# Fitting a minibinder to a hemerythrin family protein

The starting design is an 82-residue minibinder that lays a four-stranded sheet against a mostly helical site on its target, a hemerythrin family protein from Rhodospirillales.

Target sequence: MKDFSLGEAGLTGYRTLDGEHHVQIDLLSAFSRVASGAQEGGDLDEIFDRLVEYTKVHFASEQMLMRLYQYPRFDEHVVDHERTIERLEDLRQALARADETQARAVAADLKEWIIAHICSADLMLGQYLVRLGVGPG

Starting binder sequence: SIERIRREIAEFLAEAKDGPPAWRPFRARRGSKIANVSAVVADGEVTFTLIHNGNAEREVVPYSEAEDYLEEIREFLREALQ

Co-folded model of the target and the binder:
């Protein structure tokens, strides 16, 4: 399995979000490589913890922007964030007992979930912010 | 099933036609194979993002053409989940 690419399809057009997504995607790629056995010497638990911590920071950043600019879909977007955090905590527990096959399944599932959020909820948020012409762009 | 996902997308498009901008991901799974179709409806356009194996491809179509595009989505899902 090759690292996924964020390509143009993953860009919201809002520079702050796209930069944060790039970091999030890099952490996902690192997690996937360790989970698949493609990268030796990695600590799966450490990389997962970094991904969880960064995801929370990224979600807080988005929620701040949504509040600051009165984003109309704030409630729906926050629900999606809450579901993702709950999923991450469930996966942490599953990883504690996971064999190599289960760890690969966790990585694939998480990758799909995060990319789908970026390409749906975050795309709409980014387009809203771009149209307002606010922030660093 | 692929036909269920296609029907769900069509229903979402119909609900979004005269409503505020809306988004929804549609997740398809068969065994260990995963594909996602994410849709964003805004300003008379629909942005579809086809996600498989961590890669994403985006297509922006006018709303009036979105239902015709569902055949492309059906083919994508068939290939991704085979």
């Amino acid at each position: 399995m090759k690292d996924f690419s964020l390509g143009e399809a993953g860009l919201t057009g809002y520079r702050t979000l796209d930069g944060e997504h790039h970091v999030q995607i890099d952490l996902l790629s690192a997690f996937s490589r360790v989970a698949s056995g493609a990268q030796e010497g990695g600590d799966l638990d450490e990389i997962f913890d970094r991904l969880v911590e960064y995801t929370k920071v990224h979600f807080a950043s988005e929620q701040m922007l949504m509040r600051l600019y009165q984003y109309p879909r704030f409630d729906e977007h926050v629900v999606d964030h809450e579901r993702t955090i709950e999923r991450l905590e469930d996966l942490r527990q599953a990883l504690a007992r996971a064999d190599e096959t289960q760890a690969r399944a966790v990585a694939a599932d998480l990758k799909e979930w995060i990319i789908a959020h970026i390409c749906s909820a975050d795309l709409m948020l980014g387009q809203y912010l771009v149209r307002l012409g606010v922030g660093p762009g | 099933s692929i036909e269920r996902i296609r029907r769900e997308i069509a229903e979402f498009l119909a609900e979004a036609k005269d409503g505020p901008p809306a988004w929804r991901p549609f997740r398809a799974r068969r065994g260990s194979k995963i594909a996602n179709v994410s849709a964003v409806v805004a300003d008379g356009e629909v942005t579809f993002t086809l996600i498989h194996n961590g890669n994403a491809e985006r297509e922006v179509v006018p709303y009036s053409e979105a239902e015709d595009y569902l055949e492309e989505i059906r083919e994508f899902l068939r290939e991704a989940l085979q």

On the binder's strand 1, W23 rests against target D80, S120, A121 and M124, while R27 and R29 form salt bridges with target D109. Strands 2 and 3 cover the target helix that includes E112, C119 and L123, and R58 on strand 4 reaches target A9 and L11.

Every structure and outcome here is computed, and none has been confirmed by experiment. Each round makes one substitution in the binder and compares the result with the reference, the best design up to that point.

## The contact face of strands 2 and 4

Q: In round 1, is R58Y predicted to be a gain-of-affinity substitution?

A: No, predicted affinity falls sharply. Binder R58 hydrogen-bonds to the backbone of target A9 and L11 and lies against A9 and L123. The tyrosine variant cannot be placed on the target with confidence, so its contacts are unknown. A rigid ring with one hydroxyl probably cannot reproduce the bonds made by arginine's long, branched donor group.

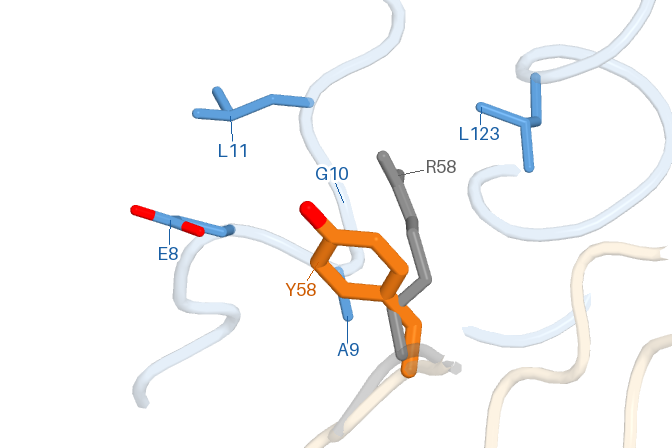
R58Y near target A9, L11 and L123, with the old side chain in gray, the new one in orange and target residues in blue. Dashes in these pictures mark polar contacts in a single prediction; the description keeps to bonds found in a majority of the models.

Q: With N36I in round 2, would the binder be expected to hold the target more firmly?

A: No, less firmly, according to the prediction. Binder N36, on strand 2, hydrogen-bonds to target E112. No reliable bound arrangement emerges with isoleucine. Its side chain cannot form hydrogen bonds, which may be the drawback beside an acidic patch.

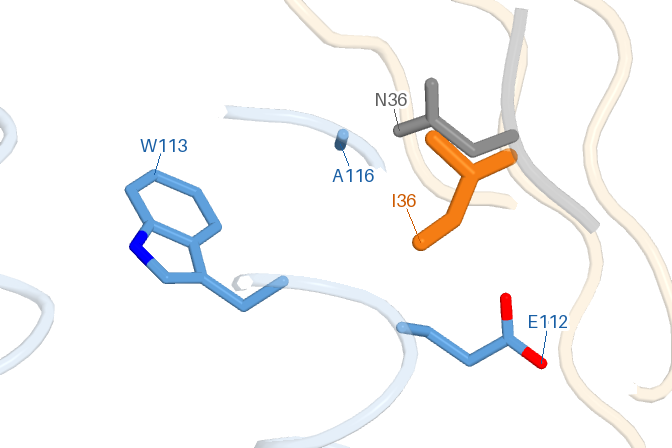
N36I with target E112, W113 and A116.

Q: In round 3, is the V40H variant predicted to bind less well than the reference?

A: Yes, much less well. Binder V40, further along strand 2, fits against target S120, L123 and M124. With histidine, the position of the binder becomes uncertain. A larger, polar ring is plausibly a poor match for this close and largely hydrophobic contact.

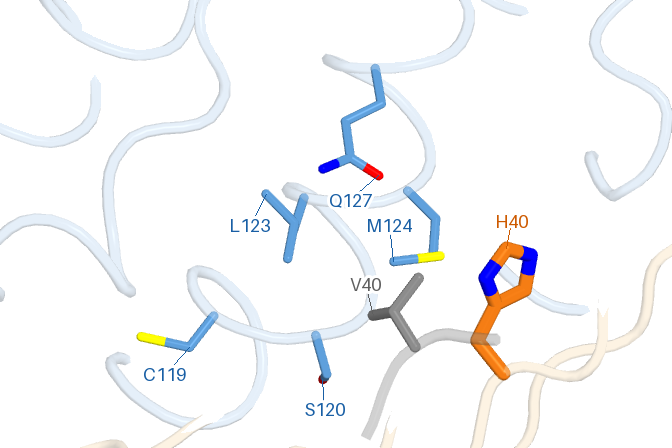
V40H with target S120, L123, M124 and Q127.

Q: Does S38V, in round 4, bring a gain in predicted affinity?

A: No, it brings a large loss. Binder S38 sits on strand 2 against target C119 and S120, and the valine variant yields no trustworthy complex. Valine both removes a hydroxyl and adds bulk, and this round alone cannot say which matters.

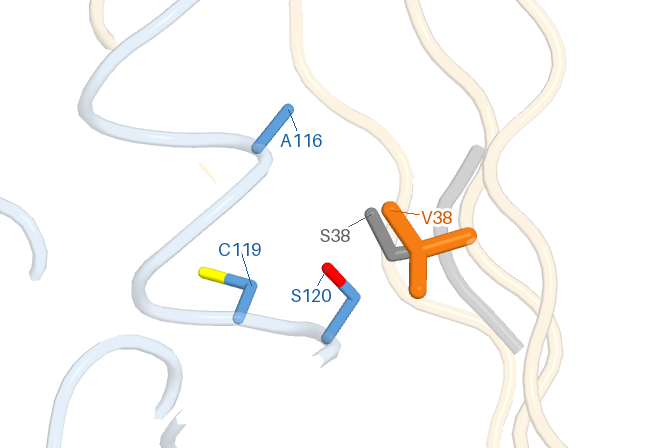
S38V with target A116, C119 and S120.

## Helix 2 and strand 1

Q: Would E79R, in round 5, give a firmer modelled hold on the target?

A: No, about as firm as before. Position 79 lies on the binder's helix 2, and neither residue makes lasting contact with the target. Elsewhere, binder R27 comes to rest on target W113, and R29 replaces R27 as the positive charge close to target R87. These shifts leave no clear net effect.

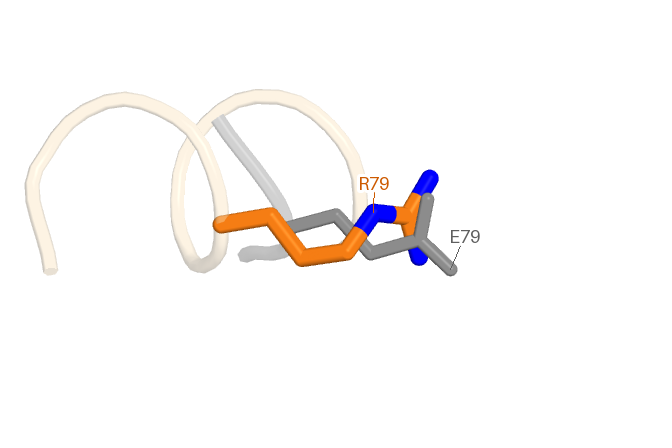
E79R, with no target residue close enough to be drawn.

Q: Is the W23L variant of round 6 expected to bind less well than the reference?

A: Yes, far less well. The broad ring of binder W23 spans target D80, S120, A121 and M124. With leucine, no dependable binding mode is found. Leucine is also hydrophobic, so the likely problem is that it covers too little of this surface.

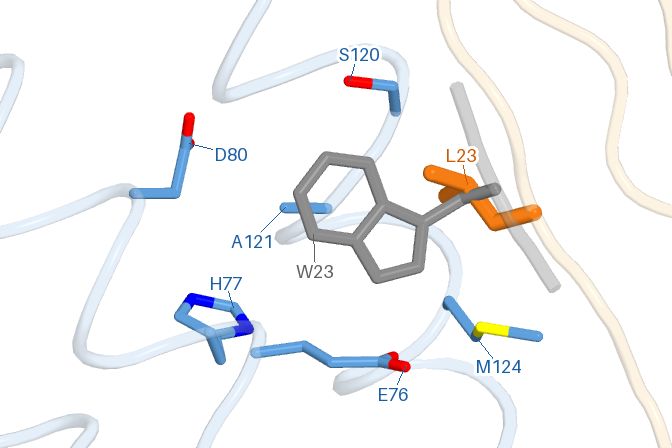
W23L with target E76, H77, D80, S120, A121 and M124.

## Around target A9 and C119

Q: In round 7, is T49S predicted to be a gain-of-affinity substitution?

A: Yes, predicted affinity improves, and this variant becomes the reference. On the binder's strand 3, serine lies against target C119 just as threonine does, and binder W23 gains a contact with target E76. Dropping a methyl group may let the sheet settle more comfortably, but the contacts do not establish a cause.

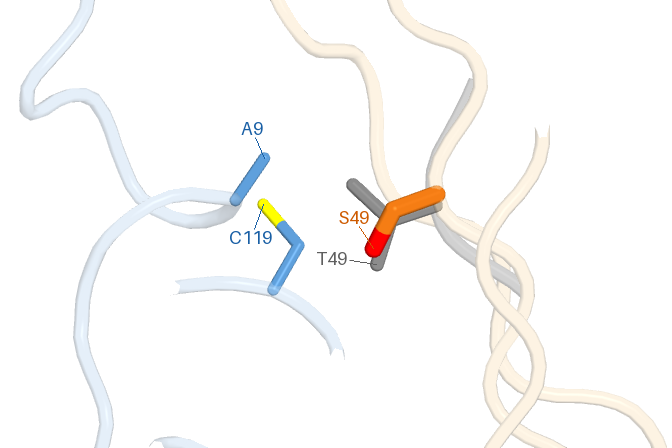
T49S with target A9 and C119.

Q: With R58K in round 8, would the binder be expected to hold on more firmly?

A: No, the predicted hold is much weaker. Lysine still touches target A9 and bonds to the backbone of L11, but it loses arginine's hydrogen bond to the A9 backbone and its contact with L123. Positive charge is evidently not enough. Taken with R58Y, this suggests that the site depends on the reach and multiple donors of the guanidinium group.

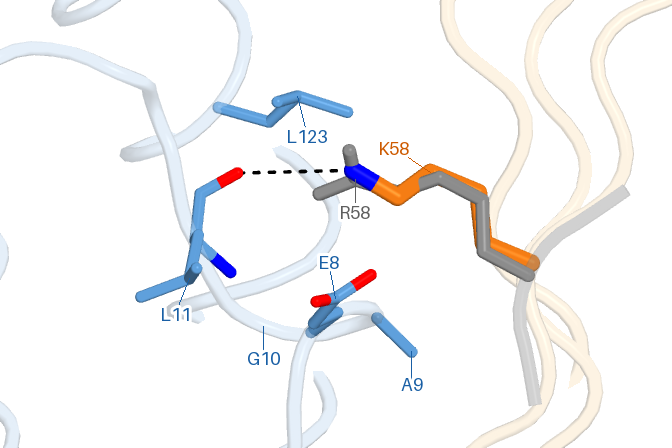
R58K with target A9, L11 and L123.

Q: In round 9, is the S38T variant predicted to bind less well than the reference?

A: No, it is predicted to bind better, and S38T is carried forward with T49S. In the reference, binder S38 hydrogen-bonds to the backbone of target A116 and touches C119 and S120. Threonine packs against all three and bonds to the C119 backbone instead. Valine is nearly the same shape yet fares badly in round 4, before T49S is present. Extra bulk therefore seems welcome here provided the hydroxyl stays.

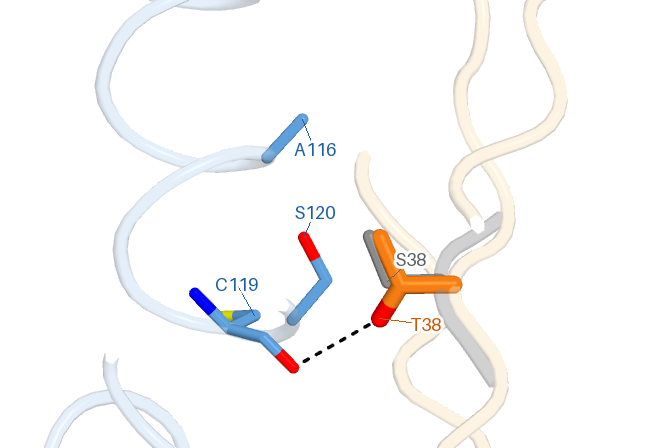
S38T with target A116, C119 and S120.

## Strands 1 and 2 and the helix behind them

Q: Does I34V, in round 10, raise predicted affinity?

A: No, it is essentially unchanged. Binder I34, on strand 2, leans on target E112, whereas the shorter valine only grazes it. That contact appears to contribute little.

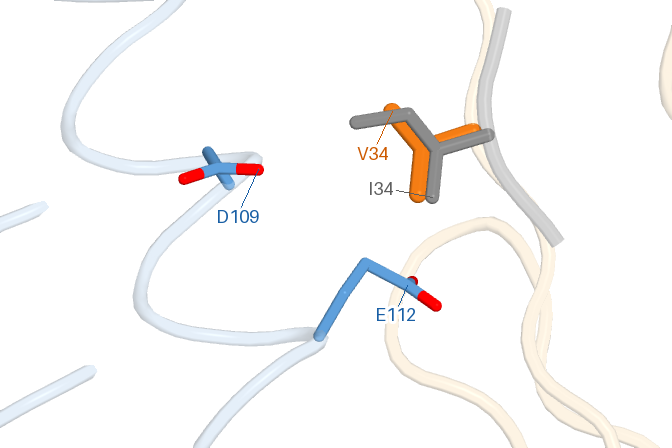
I34V with target D109 and E112.

Q: Would A22L, in round 11, make the modelled hold firmer?

A: No, about as firm as before. Binder A22, on strand 1, just brushes target M124. Leucine brushes both R73 and M124, while binder P20 loses its contact with target R73. The larger side chain seems to find no pocket to fill.

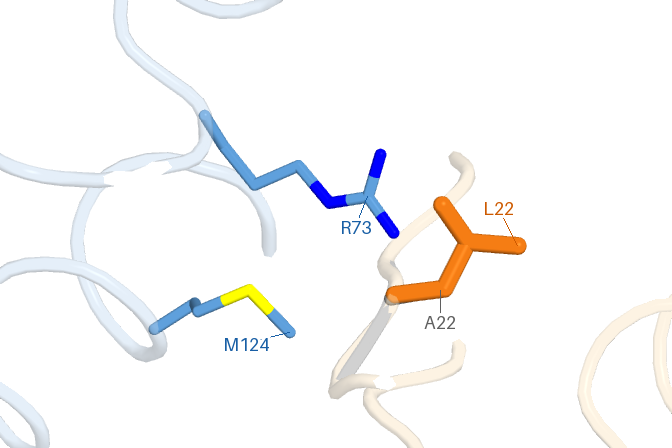
A22L with target R73 and M124.

Q: Is the L77F variant of round 12 expected to bind less well than the reference?

A: No, about as well. Position 77 is on the binder's helix 2, and neither leucine nor phenylalanine keeps up any contact with the target, which fits the lack of effect.

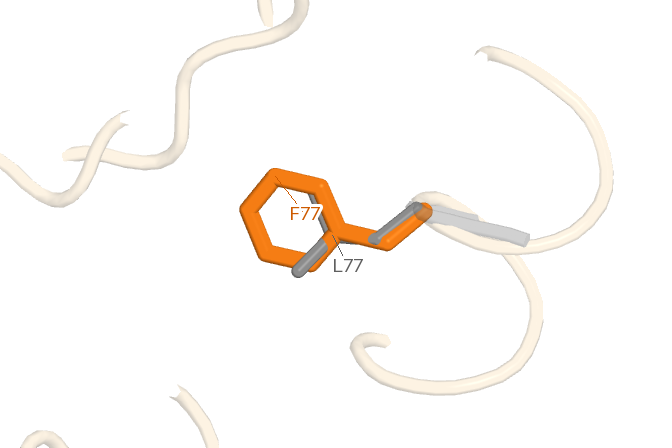
L77F, with no target residue near enough to be shown.

Q: In round 13, is N36Y predicted to be a gain-of-affinity substitution?

A: Yes, predicted affinity improves, and N36Y joins S38T and T49S in the reference. Binder N36 hydrogen-bonds to target E112 and touches A116. Tyrosine lies across E112, W113 and A116 and hydrogen-bonds to D109, while binder P25 gains a contact with target W113. The gain comes even though binder T38 loses its bond to the target C119 backbone and binder V40 loses touch with target M124. Given the result with isoleucine, the advantage probably lies in adding a broad packing surface while keeping a polar tip.

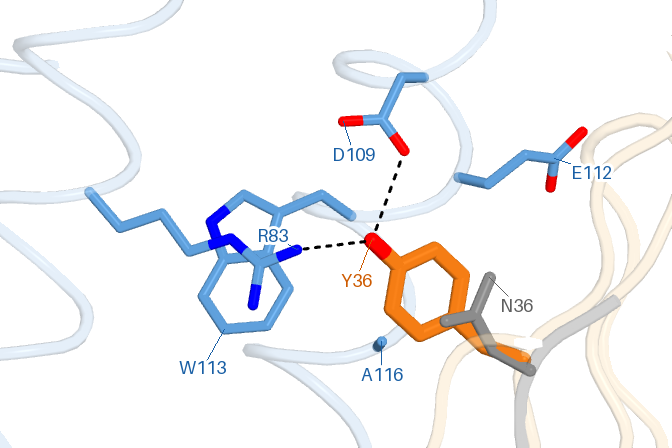
N36Y with target D109, E112, W113 and A116.

## Strand 4, its adjoining loop and the edge of strand 2

Q: With E57L in round 14, would the binder be expected to hold the target more firmly?

A: No, about equally firmly. On the binder's strand 4, glutamate and leucine alike only skim target A9. The added hydrophobic surface apparently has little to bury itself against.

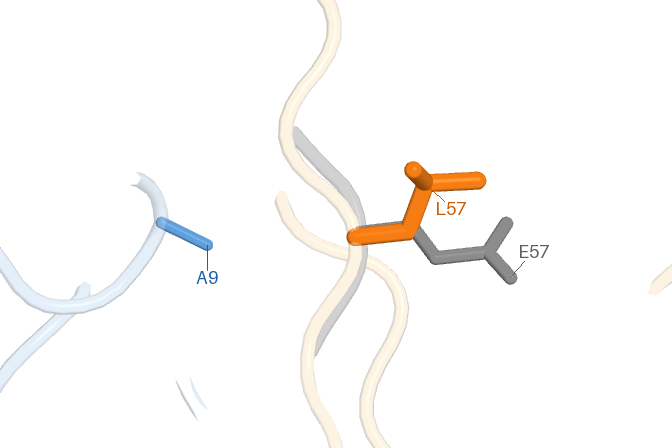
E57L with target A9.

Q: In round 15, is the N53L variant predicted to bind less well than the reference?

A: No, about as well. This binder loop residue hydrogen-bonds to target E112 through its own backbone. Leucine keeps that bond, which likely explains why the swap matters so little.

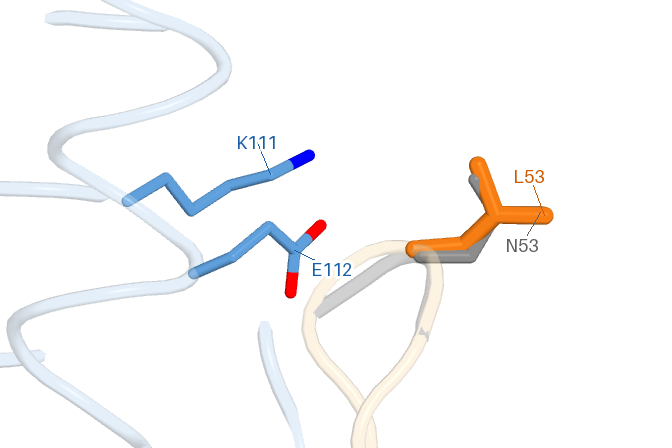
N53L with target K111 and E112.

Q: Does A56M, in round 16, bring a gain in predicted affinity?

A: No, it causes a large drop. Binder A56, on strand 4, lightly touches target S5, L6, A9, I115 and C119. Methionine presses against A9, I115 and C119, which might look like better packing. However, an alanine already bordered on several sides probably has little spare room, and a long side chain may disturb the surrounding fit.

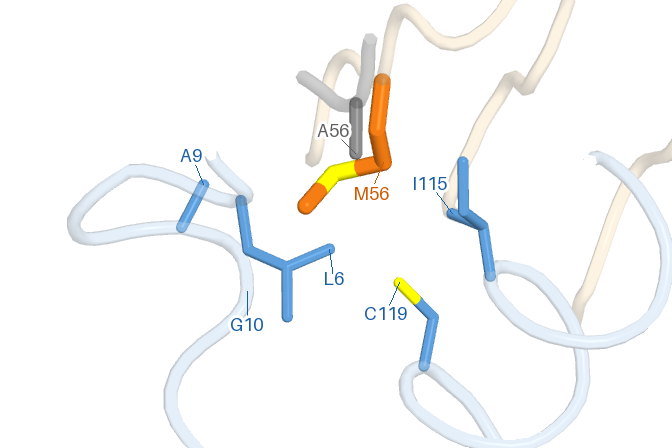
A56M with target L6, A9, I115 and C119.

Q: Would I34R, in round 17, give a firmer modelled hold?

A: No, a weaker one. In the current reference, binder I34 rests on target D109 and E112. Arginine shifts to A108 and D109 and forms no salt bridge, despite the nearby acids. Binder W23 gains a hydrogen bond to target D80, yet the design still falls behind. Valine loosens the E112 contact without penalty, so the cost may come from accommodating a long, unpaired charged side chain.

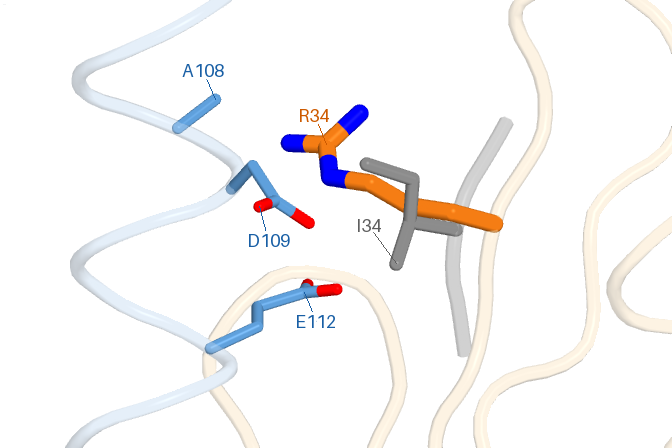
I34R with target A108, D109 and E112.

Q: Is the N53H variant of round 18 expected to bind less well than the reference?

A: No, about as well. Histidine, like asparagine and leucine, preserves the hydrogen bond from the binder's backbone to target E112. The loop's position seems to matter more than this side chain.

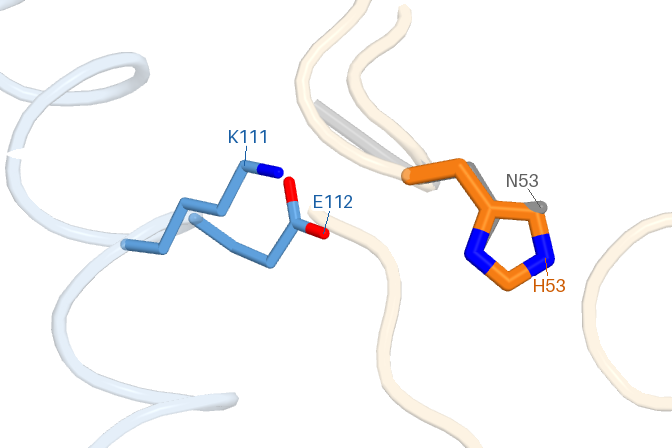
N53H with target K111 and E112.

Q: In round 19, is E57A predicted to be a gain-of-affinity substitution?

A: No, predicted affinity stays about the same. Alanine makes the same marginal contact with target A9 as glutamate does. Together with E57L, this suggests that neither charge nor size counts for much at binder position 57.

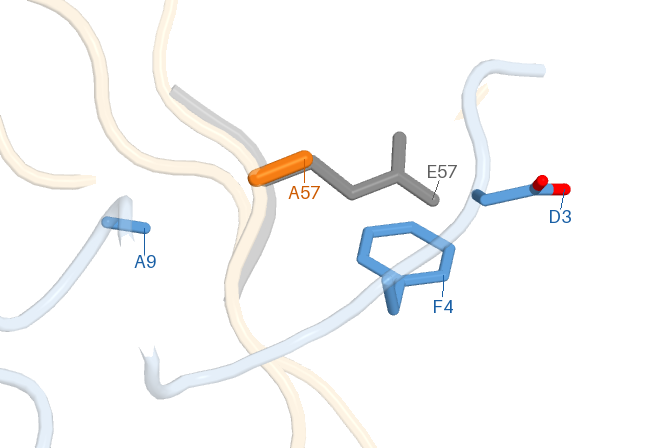
E57A with target D3, F4 and A9.

## What this target wants from a binder

The best design overall is N36Y/S38T/T49S. Its interface is modelled with confidence, and it is predicted to bind far better than the starting design.

Final binder sequence: SIERIRREIAEFLAEAKDGPPAWRPFRARRGSKIAYVTAVVADGEVTFSLIHNGNAEREVVPYSEAEDYLEEIREFLREALQ

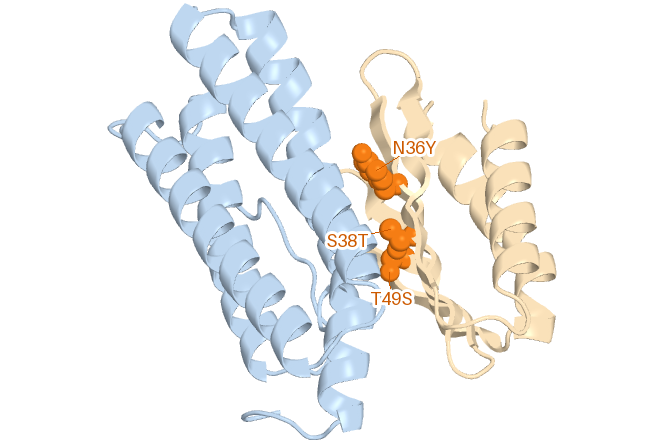
The whole final complex, with the target in pale blue, the binder in pale orange and the side chains that differ from the start as orange spheres.

The predictions favor keeping two large binder side chains: tryptophan at 23, spread over target E76, H77, S120, A121 and M124, and arginine at 58, bonded to the backbone of target A9 and L11. Even replacements of similar character, leucine and lysine respectively, are costly.

Along the target helix from D109 to L123, they favor tyrosine at binder position 36, which combines ring packing with a hydrogen bond. Beside it they prefer small hydroxyl-bearing residues, threonine at 38 and serine at 49, and a compact hydrophobic valine at 40. Alanine suits the apparently tight space at 56.

They argue against purely hydrophobic branched residues at binder positions 36 and 38, bulkier ones at 40 and 56, and arginine at 34, where isoleucine or valine serves. The substitutions tried at 22, 53, 57, 77 and 79 make little predicted difference, consistent with side chains that scarcely engage the target.